Substitutions in an antibody Fv against a Pseudomonas pilotin

The target was the type 3 secretion system pilotin of Pseudomonas aeruginosa.

Target (residues unprefixed): QPAPMSPKVTVGGSVGGVSLQARQAQLRLRLYAVVQGRMQTIAERRYRVSGLPLRYAFDLEVDRLEGEALYLRTELSWVGVAAVQASAWQQVAAGVDERVRLVRRDCFPNCTAARPEERSGND

Starting Fv (heavy chain H:, light chain L:, each numbered sequentially): VH: QVQLVQSGAEVKKPGASVKVSCKASGYTFTNGAIHWVRQAPGQGLEWMGRIYPLNGRAKYAPRLQDRVTMTRDTSTSTVYMELSSLRSEDTAVYYCARTYVGGDRFYWGQGTTVTVSS VL: DVVMTQSPLSLPVTLGQPASISCKSSQSLYLPEIGNFLHWFQQRPGQSPRRLIYKASNRDSGVPDRFSGSGSGTDFTLKISRVEAEDVGVYYCMQNLRLPLTFGQGTRLEIK

Here is the predicted structure of the unmutated complex.
């Protein structure tokens, strides 16, 4: 009876690296897979928080993983303010505690414009 | 600590099959992918395919897909690579190698020599 | 399939001198925001391969800083600034942007 098998692996860890100073914020985490030379979004999580660190997790069905590499984009914004204030971008793996260290934009904490595409430093 | 221990050397005749085992320890067996890579004498590395032990699904190199089968036994934390219809050019050292799902760091077994001769 | 072409295939080097190995891919290995899906492996005599450089330019843990990688897109280079006796072996580039994973032919480094 193979059909009902939906085994999962977990990509998870913690998000930190900035102080929220007791403000309400939203974290948006998007998980991407690289499949045959193309990056595809495969999962998203949103968390409303007033402090860090935050524990996050993606439970992924392995059947839905077609790519050989996974990447995570993490964006922090204040509740009621669309502009991204801090972000991170990194390769991740299942079964590893993946710590995310947010990097502030230069306008932090008062960003008002959409963030240009930027990566965390080369790792 | 992660270890991949492979079965011992094999000598086979053309037309036979060989099944090489790769026993994993030191990590959660289902958190990774197991790749198979072979190396003919004096030659470079050739990727044969990869299996996810969690669900047993595999992808194979197109050149070999008609002759290679990868399976696993989660109760013994072991993956198997079976190559059928052996030819003399299949003489090689066969390596298993583990990555984390989504990662690209390889952890290699010690290799298994398979010799195909009449 | 992405074809990976290394040069030279044989590289005799005097101890203490630099070495340089080229790897070219038949397709670009670069993705915006991520980088290059090109990795370098070392295989010492009688041993399993070992990763040296990942994503074109990042040294793996425990790899001496005399090893460096550079390049982008389709053209990549591995350099050893001062070759030591322990560096003898075969060096492979490998891409993992597309299946099947493919390796270069290998460059055999020897002390002359």
């Amino acid at each position: 009876q193979p059909a009902p098998m939906s085994p999962k692996v977990t990509v998870g860890g913690s998000v930190g690296g900035v102080s929220l100073q007791a403000r309400q914020a939203q974290l948006r985490l998007r998980l991407y897979a690289v499949v045959q030379g193309r990056m595809q979004t495969i999962a998203e999580r949103r968390y409303r928080v007033s402090g860090l660190p935050l524990r996050y997790a993606f439970d992924l069905e392995v059947d839905r993983l077609e790519g050989e590499a996974l990447y995570l984009r993490t964006e922090l914004s204040w509740v009621g303010v669309a502009a991204v204030q801090a972000s991170a971008w990194q390769q991740v793996a299942a079964g590893v505690d993946e710590r995310v260290r947010l990097v502030r934009r230069d306008c932090f904490p008062n960003c008002t414009a959409a963030r240009p595409e930027e990566r965390s430093g080369n790792d | 600590q992660v270890q991949l221990v492979q079965s011992g050397a094999e000598v086979k005749k053309p037309g036979a099959s060989v099944k090489v085992s790769c026993k994993a320890s030191g990590y959660t067996f289902t958190n990774g992918a197991i790749h198979w890579v072979r190396q003919a004498p004096g030659q470079g590395l050739e990727w044969m395919g990869r299996i996810y032990p969690l669900n047993g699904r595999a992808k194979y190199a197109p050149r070999l897909q008609d002759r290679v089968t990868m399976t696993r036994d989660t109760s013994t934390s072991t993956v198997y690579m079976e190559l059928s219809s052996l030819r003399s050019e299949d003489t090689a050292v066969y390596y298993c190698a583990r990555t984390y799902v989504g990662g690209d760091r390889f952890y290699w077994g010690q290799g298994t020599t398979v010799t195909v001769s009449s | 399939d992405v074809v990976m072409t290394q040069s030279p295939l044989s590289l005799p080097v005097t101890l203490g001198q630099p070495a340089s190995i080229s790897c070219k891919s038949s397709q670009s290995l670069y993705l915006p925001e991520i980088g290059n899906f090109l990795h370098w492996f070392q295989q010492r005599p009688g041993q399993s391969p070992r990763r040296l450089i990942y994503k074109a330019s990042n040294r793996d843990s425990g790899v001496p800083d005399r090893f460096s990688g550079s390049g982008s897109g389709t053209d990549f280079t591995l350099k050893i600034s001062r070759v030591e006796a322990e560096d003898v072996g075969v060096y492979y580039c490998m891409q993992n942007l597309r299946l099947p994973l493919t390796f270069g032919q290998g460059t055999r480094l020897e002390i002359k």

All structures and effects reported here were predicted computationally and remain unverified by experiment.

In the first trial, the L:L99I variant looked like a worse binder in the model than the starting design, which remained the template. Leucine had rested against E68, whereas the isoleucine residue hydrogen-bonded to Q36 through its backbone. Losing the E68 contact may have outweighed the new bonds here and elsewhere.

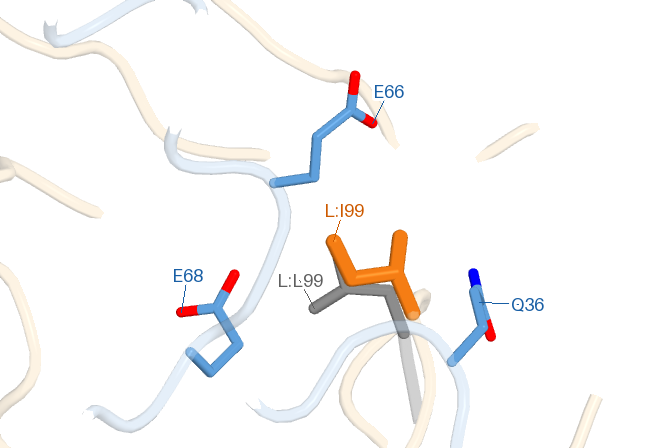
L:L99I, with the old side chain gray, the new one orange, and target residues Q36, E66 and E68 blue. In every panel, a dashed line is a polar contact in that particular model; the discussion ignores those that don't recur across predictions.

Introducing L:N58K left predicted affinity about the same. Asparagine had only grazed D123 and lysine found no lasting partner, suggesting a peripheral position.

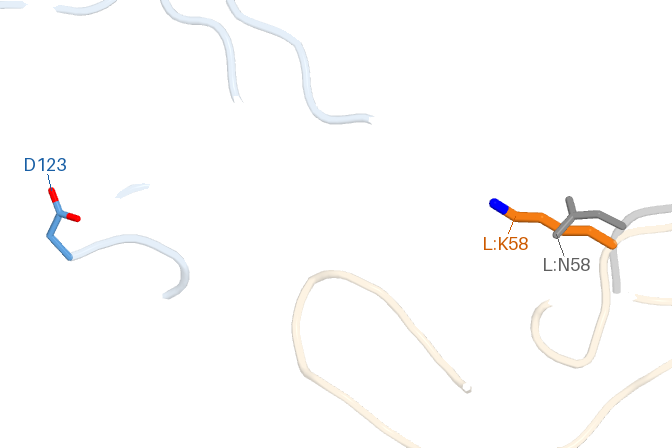
L:N58K with target residue D123.

The H:Y52R variant's predicted affinity increased, and it became the template. Tyrosine had lain against V62 and hydrogen-bonded to the G67 backbone. Arginine kept the G67 bond, added one to the L65 backbone and packed against L65. Its several hydrogen-bond donors probably suited the carbonyls of this target loop.

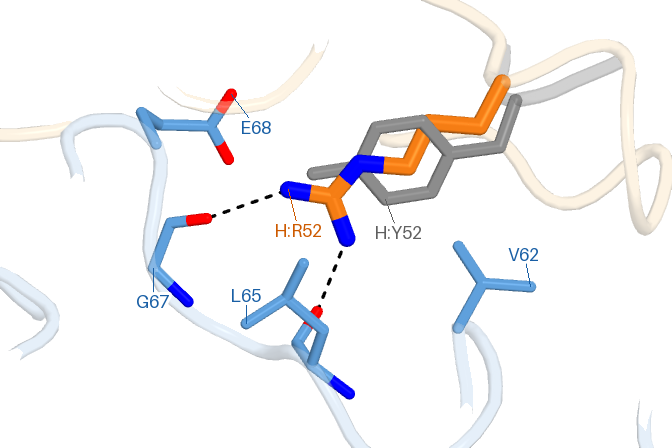
H:Y52R with target residues V62, L65, G67 and E68.

In terms of modelled binding, H:R57K with H:V101I was superior to the template, and both were carried forward. H:K57 replaced a hydrogen bond to the D63 backbone with a salt bridge to its side chain, while H:I101 preserved valine's backbone bond with A94. The charge pair may have helped, but neither substitution was tested alone.

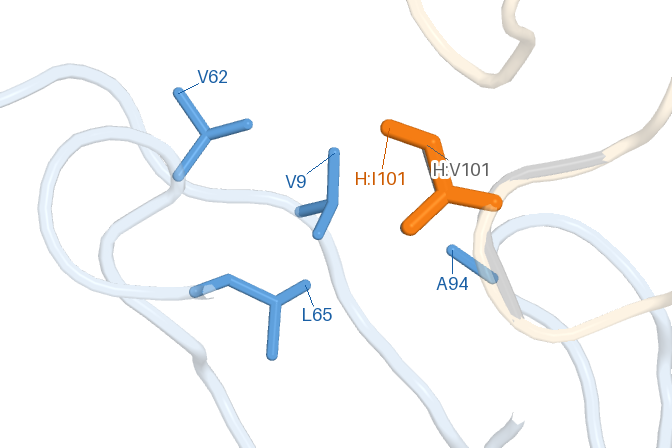
H:V101I with target residues V9, V62, L65 and A94.

When H:G102Y was made, computed binding stayed about level. Glycine's backbone bonds to L70 and Q91 gave way to tyrosine packing along L65 to L70 and a bond to the E66 backbone. The exchange appeared roughly even, and the template kept glycine.

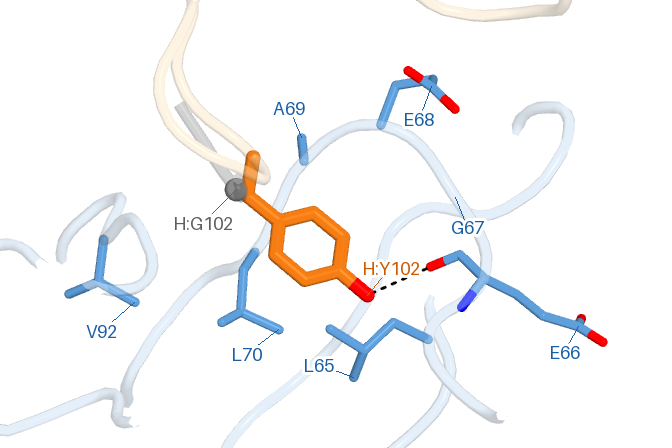
H:G102Y with target residues L65 to L70 and V92.

The variant combining H:T30M and L:E33F looked like neither a better nor a worse binder in the model. Both residues at H:30 merely brushed V9. L:F33 gave up glutamate's salt bridge with R73 and its contacts with W89, lying instead against E117 and R119, which may have compensated.

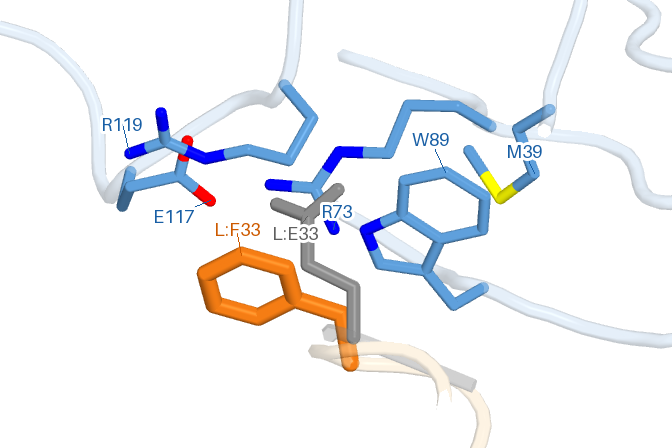
L:E33F with target residues R73, W89, E117 and R119.

Introducing H:G103H roughly preserved predicted affinity. Histidine settled against Q91 and A93, which glycine had scarcely reached, but the added contact brought no evident benefit.

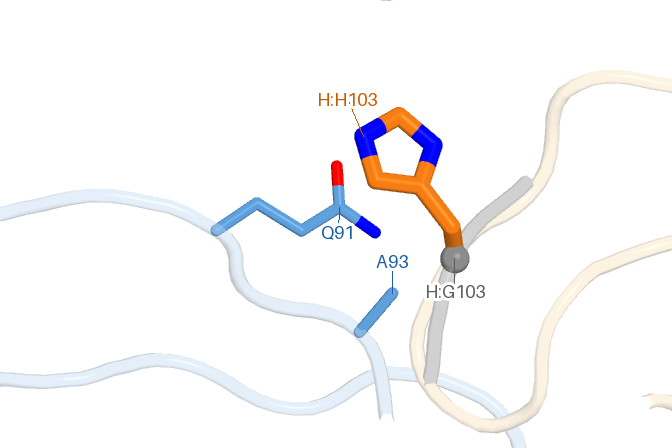
H:G103H with target residues Q91 and A93.

The H:R52W variant's predicted affinity decreased. In the template, arginine bonded to the L65 and G67 backbones and by now also formed a salt bridge with E68. Tryptophan only leaned on L65, suggesting that bulk could not replace those polar interactions.

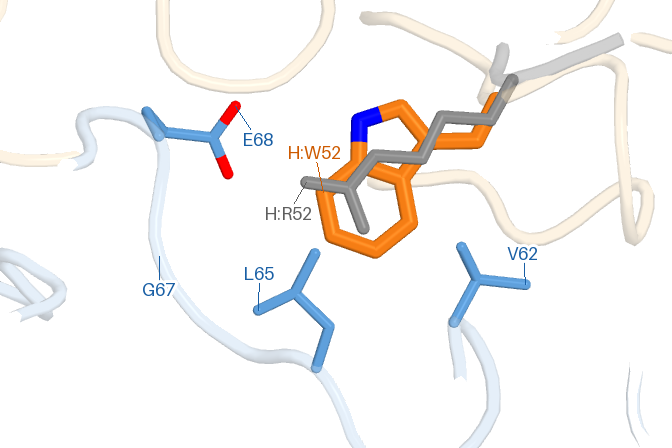
H:R52W with target residues V62, L65, G67 and E68.

For binding the target, H:R52F was predicted to be inferior to the template. Phenylalanine made nonpolar contact with V62 and L65, but its ring offered neither hydrogen-bond donors for the loop nor a charge for E68, which probably explained the decline.

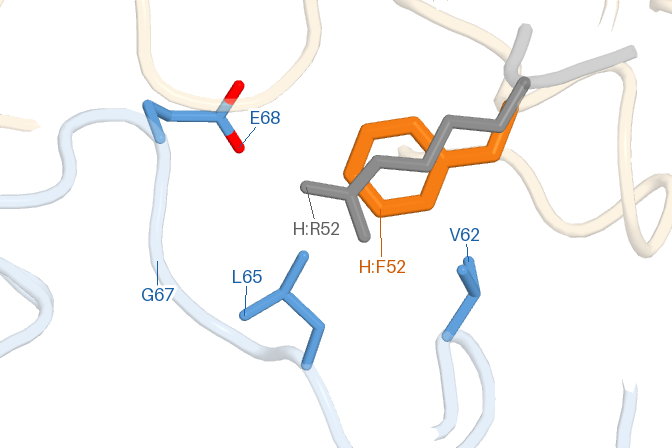
H:R52F with target residues V62, L65, G67 and E68.

With H:Y100L, computed binding went up slightly, and this variant became the template. Tyrosine had contacted V96, whereas leucine sat against A93, and neighboring H:I101 gained contact with V9. The smaller side chain may have let CDR-H3 fit this nonpolar patch a little better.

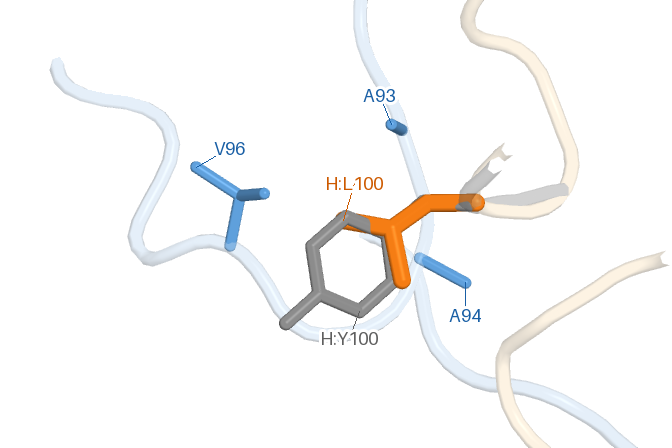
H:Y100L with target residues A93, A94 and V96.

The H:D104S variant looked about as good a binder as the template in the model. Aspartate and serine each made only marginal contact with Q91. Contacts shifted elsewhere, including loss of the salt bridge between H:R52 and E68, and did not readily explain the unchanged outcome.

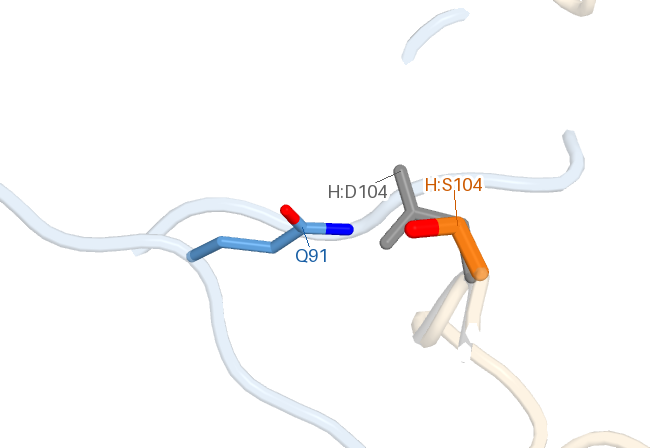
H:D104S with target residue Q91.

Introducing H:N55L lowered predicted affinity. Asparagine had touched V62 and hydrogen-bonded to D63. Leucine packed against P7, V62 and D63 but could not form that bond, and the salt bridge from H:K57 to D63 also disappeared. Depriving this carboxylate of polar partners was the likely cost.

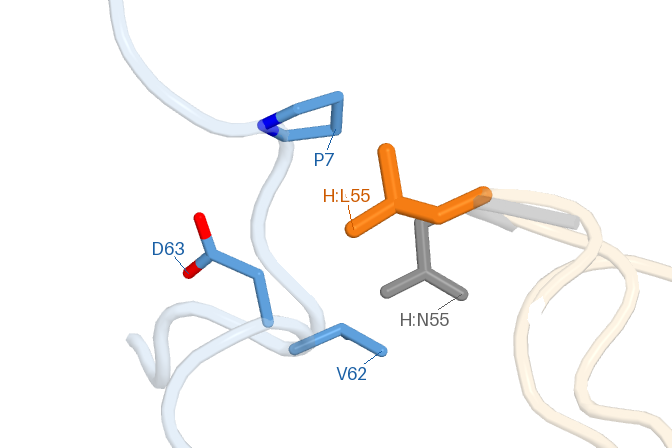
H:N55L with target residues P7, V62 and D63.

The L:L31H variant's computed affinity was maintained. This CDR-L1 residue exchanged leucine's contacts with V34 and G37 for histidine's with M39, apparently an even trade.

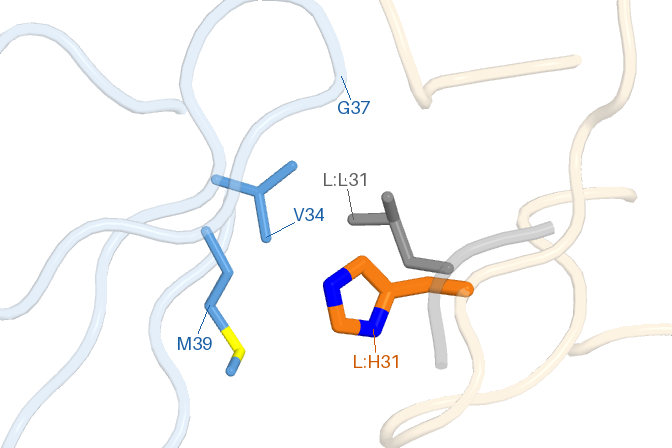
L:L31H with target residues V34, G37 and M39.

In terms of expected binding, L:R98L was on par with the template. Leucine still lay against Q36 but lacked arginine's bond to the Q36 backbone and its contact with G37, so these seemed to contribute little.

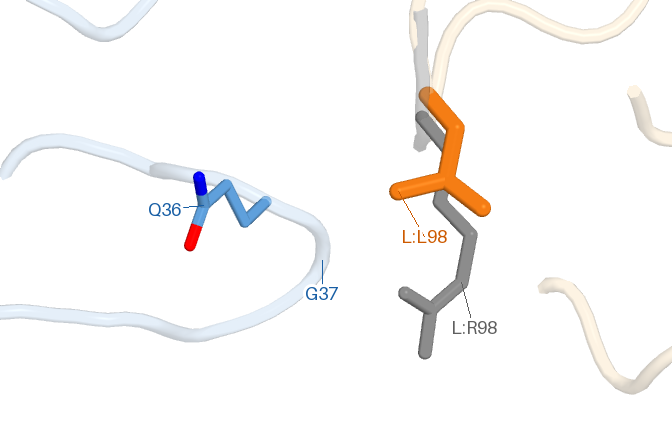
L:R98L with target residues Q36 and G37.

When H:R52Y and L:E33Y were made together, predicted binding went down. H:Y52 retained the G67 bond but lost the L65 bond and the E68 salt bridge. L:Y33 left R73 and W89 for E117, N122 and D123. The earlier advantage of arginine over tyrosine implicated H:52, although this trial could not separate the two effects.

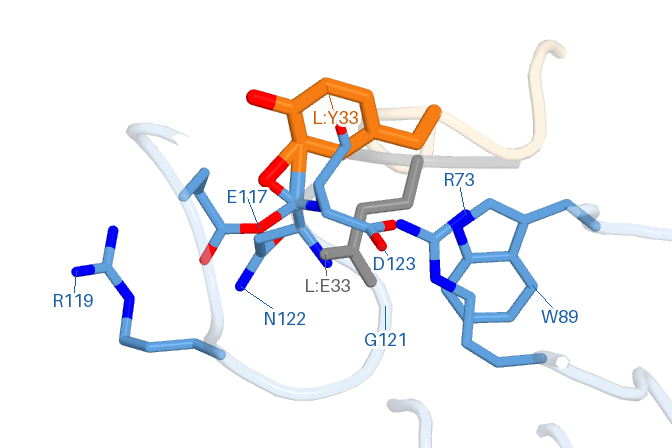
L:E33Y with target residues R73, W89, E117, N122 and D123.

The variant carrying H:R50Y and H:G102W looked like a far worse binder in the model. H:Y50 lost arginine's salt bridge with E68 and hardly reached the target. H:W102 packed against E68 and A69 and hydrogen-bonded to E68, but lacked glycine's backbone pairing with E68 and L70. H:R52 also lost its salt bridge, so disruption around E68 was a plausible cause, attributable to neither substitution alone.

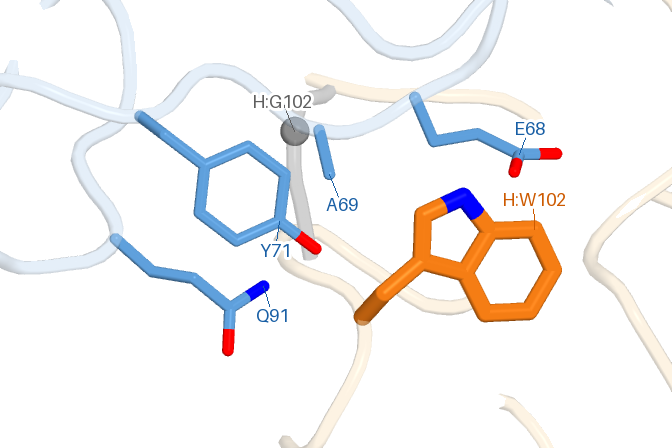
H:G102W with target residues E68, A69, Y71 and Q91, the old binder superimposed on the new pose.

Introducing L:R98T kept predicted affinity near that of the template. Like leucine, threonine retained only the packing against Q36, again suggesting that this CDR-L3 position did not need arginine.

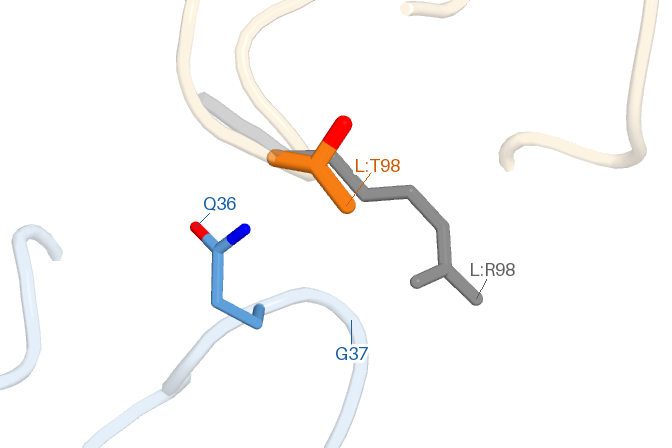
L:R98T with target residues Q36 and G37.

The predicted affinity of the variant with H:R52Q and L:E33L decreased sharply. H:Q52 only skimmed V62 and L65, forfeiting arginine's backbone bonds and its pairing with E68. L:L33 stayed on W89 but could not pair with R73. Removing salt bridges from both chains may have explained the large drop, though each substitution's share was unresolved.

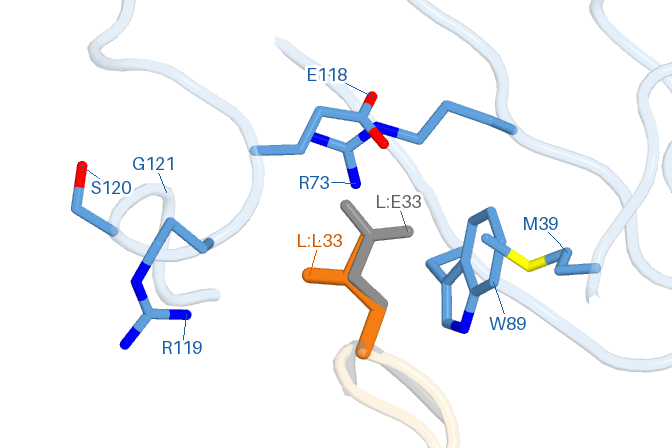
L:E33L with target residues M39, R73, W89 and E118.

The best design carried H:Y52R, H:R57K, H:Y100L and H:V101I. It was predicted to bind far better than the starting design, and its interface was modelled with confidence.

Final Fv: VH: QVQLVQSGAEVKKPGASVKVSCKASGYTFTNGAIHWVRQAPGQGLEWMGRIRPLNGKAKYAPRLQDRVTMTRDTSTSTVYMELSSLRSEDTAVYYCARTLIGGDRFYWGQGTTVTVSS VL: DVVMTQSPLSLPVTLGQPASISCKSSQSLYLPEIGNFLHWFQQRPGQSPRRLIYKASNRDSGVPDRFSGSGSGTDFTLKISRVEAEDVGVYYCMQNLRLPLTFGQGTRLEIK

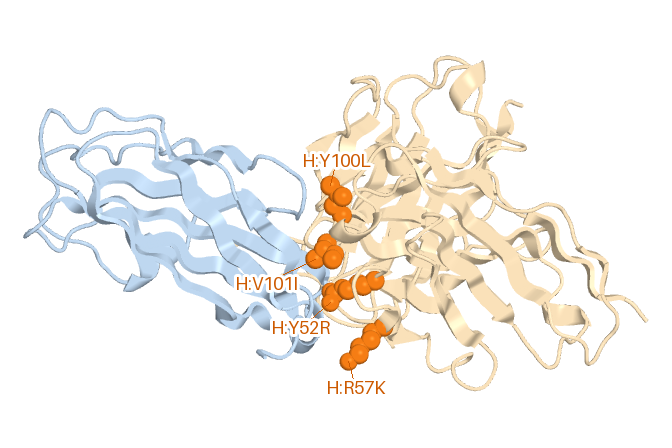
The final complex, with the target pale blue, the binder pale orange, and side chains that differ from the start as orange spheres.

Overall, the predictions favored a polar, positively charged CDR-H2 facing the acidic stretch from D63 to E68. Arginine at H:52 had the clearest support, bonding to the L65 and G67 backbones and sharing E68 with H:R50. Asparagine at H:55 suited D63, while H:K57 and H:K59 paired with D63 and E66. In CDR-H3, the preferred design placed aliphatic H:L100 and H:I101 against A93 and V9, with H:G102 pairing backbone to backbone with E68 and L70.

Nonpolar H:L54 covered P7 to V9 and V62, and L:I34 covered M39, Y71 and W89, though neither was varied. In the light chain, leucine was preferred to isoleucine at L:99, whereas L:31, L:58 and L:98 tolerated the substitutions tried. Extra bulk alone at H:102 or H:103 brought no gain. The predictions argued against aromatic residues at H:52, leucine at H:55, and combinations that stripped E68 of its arginine partners.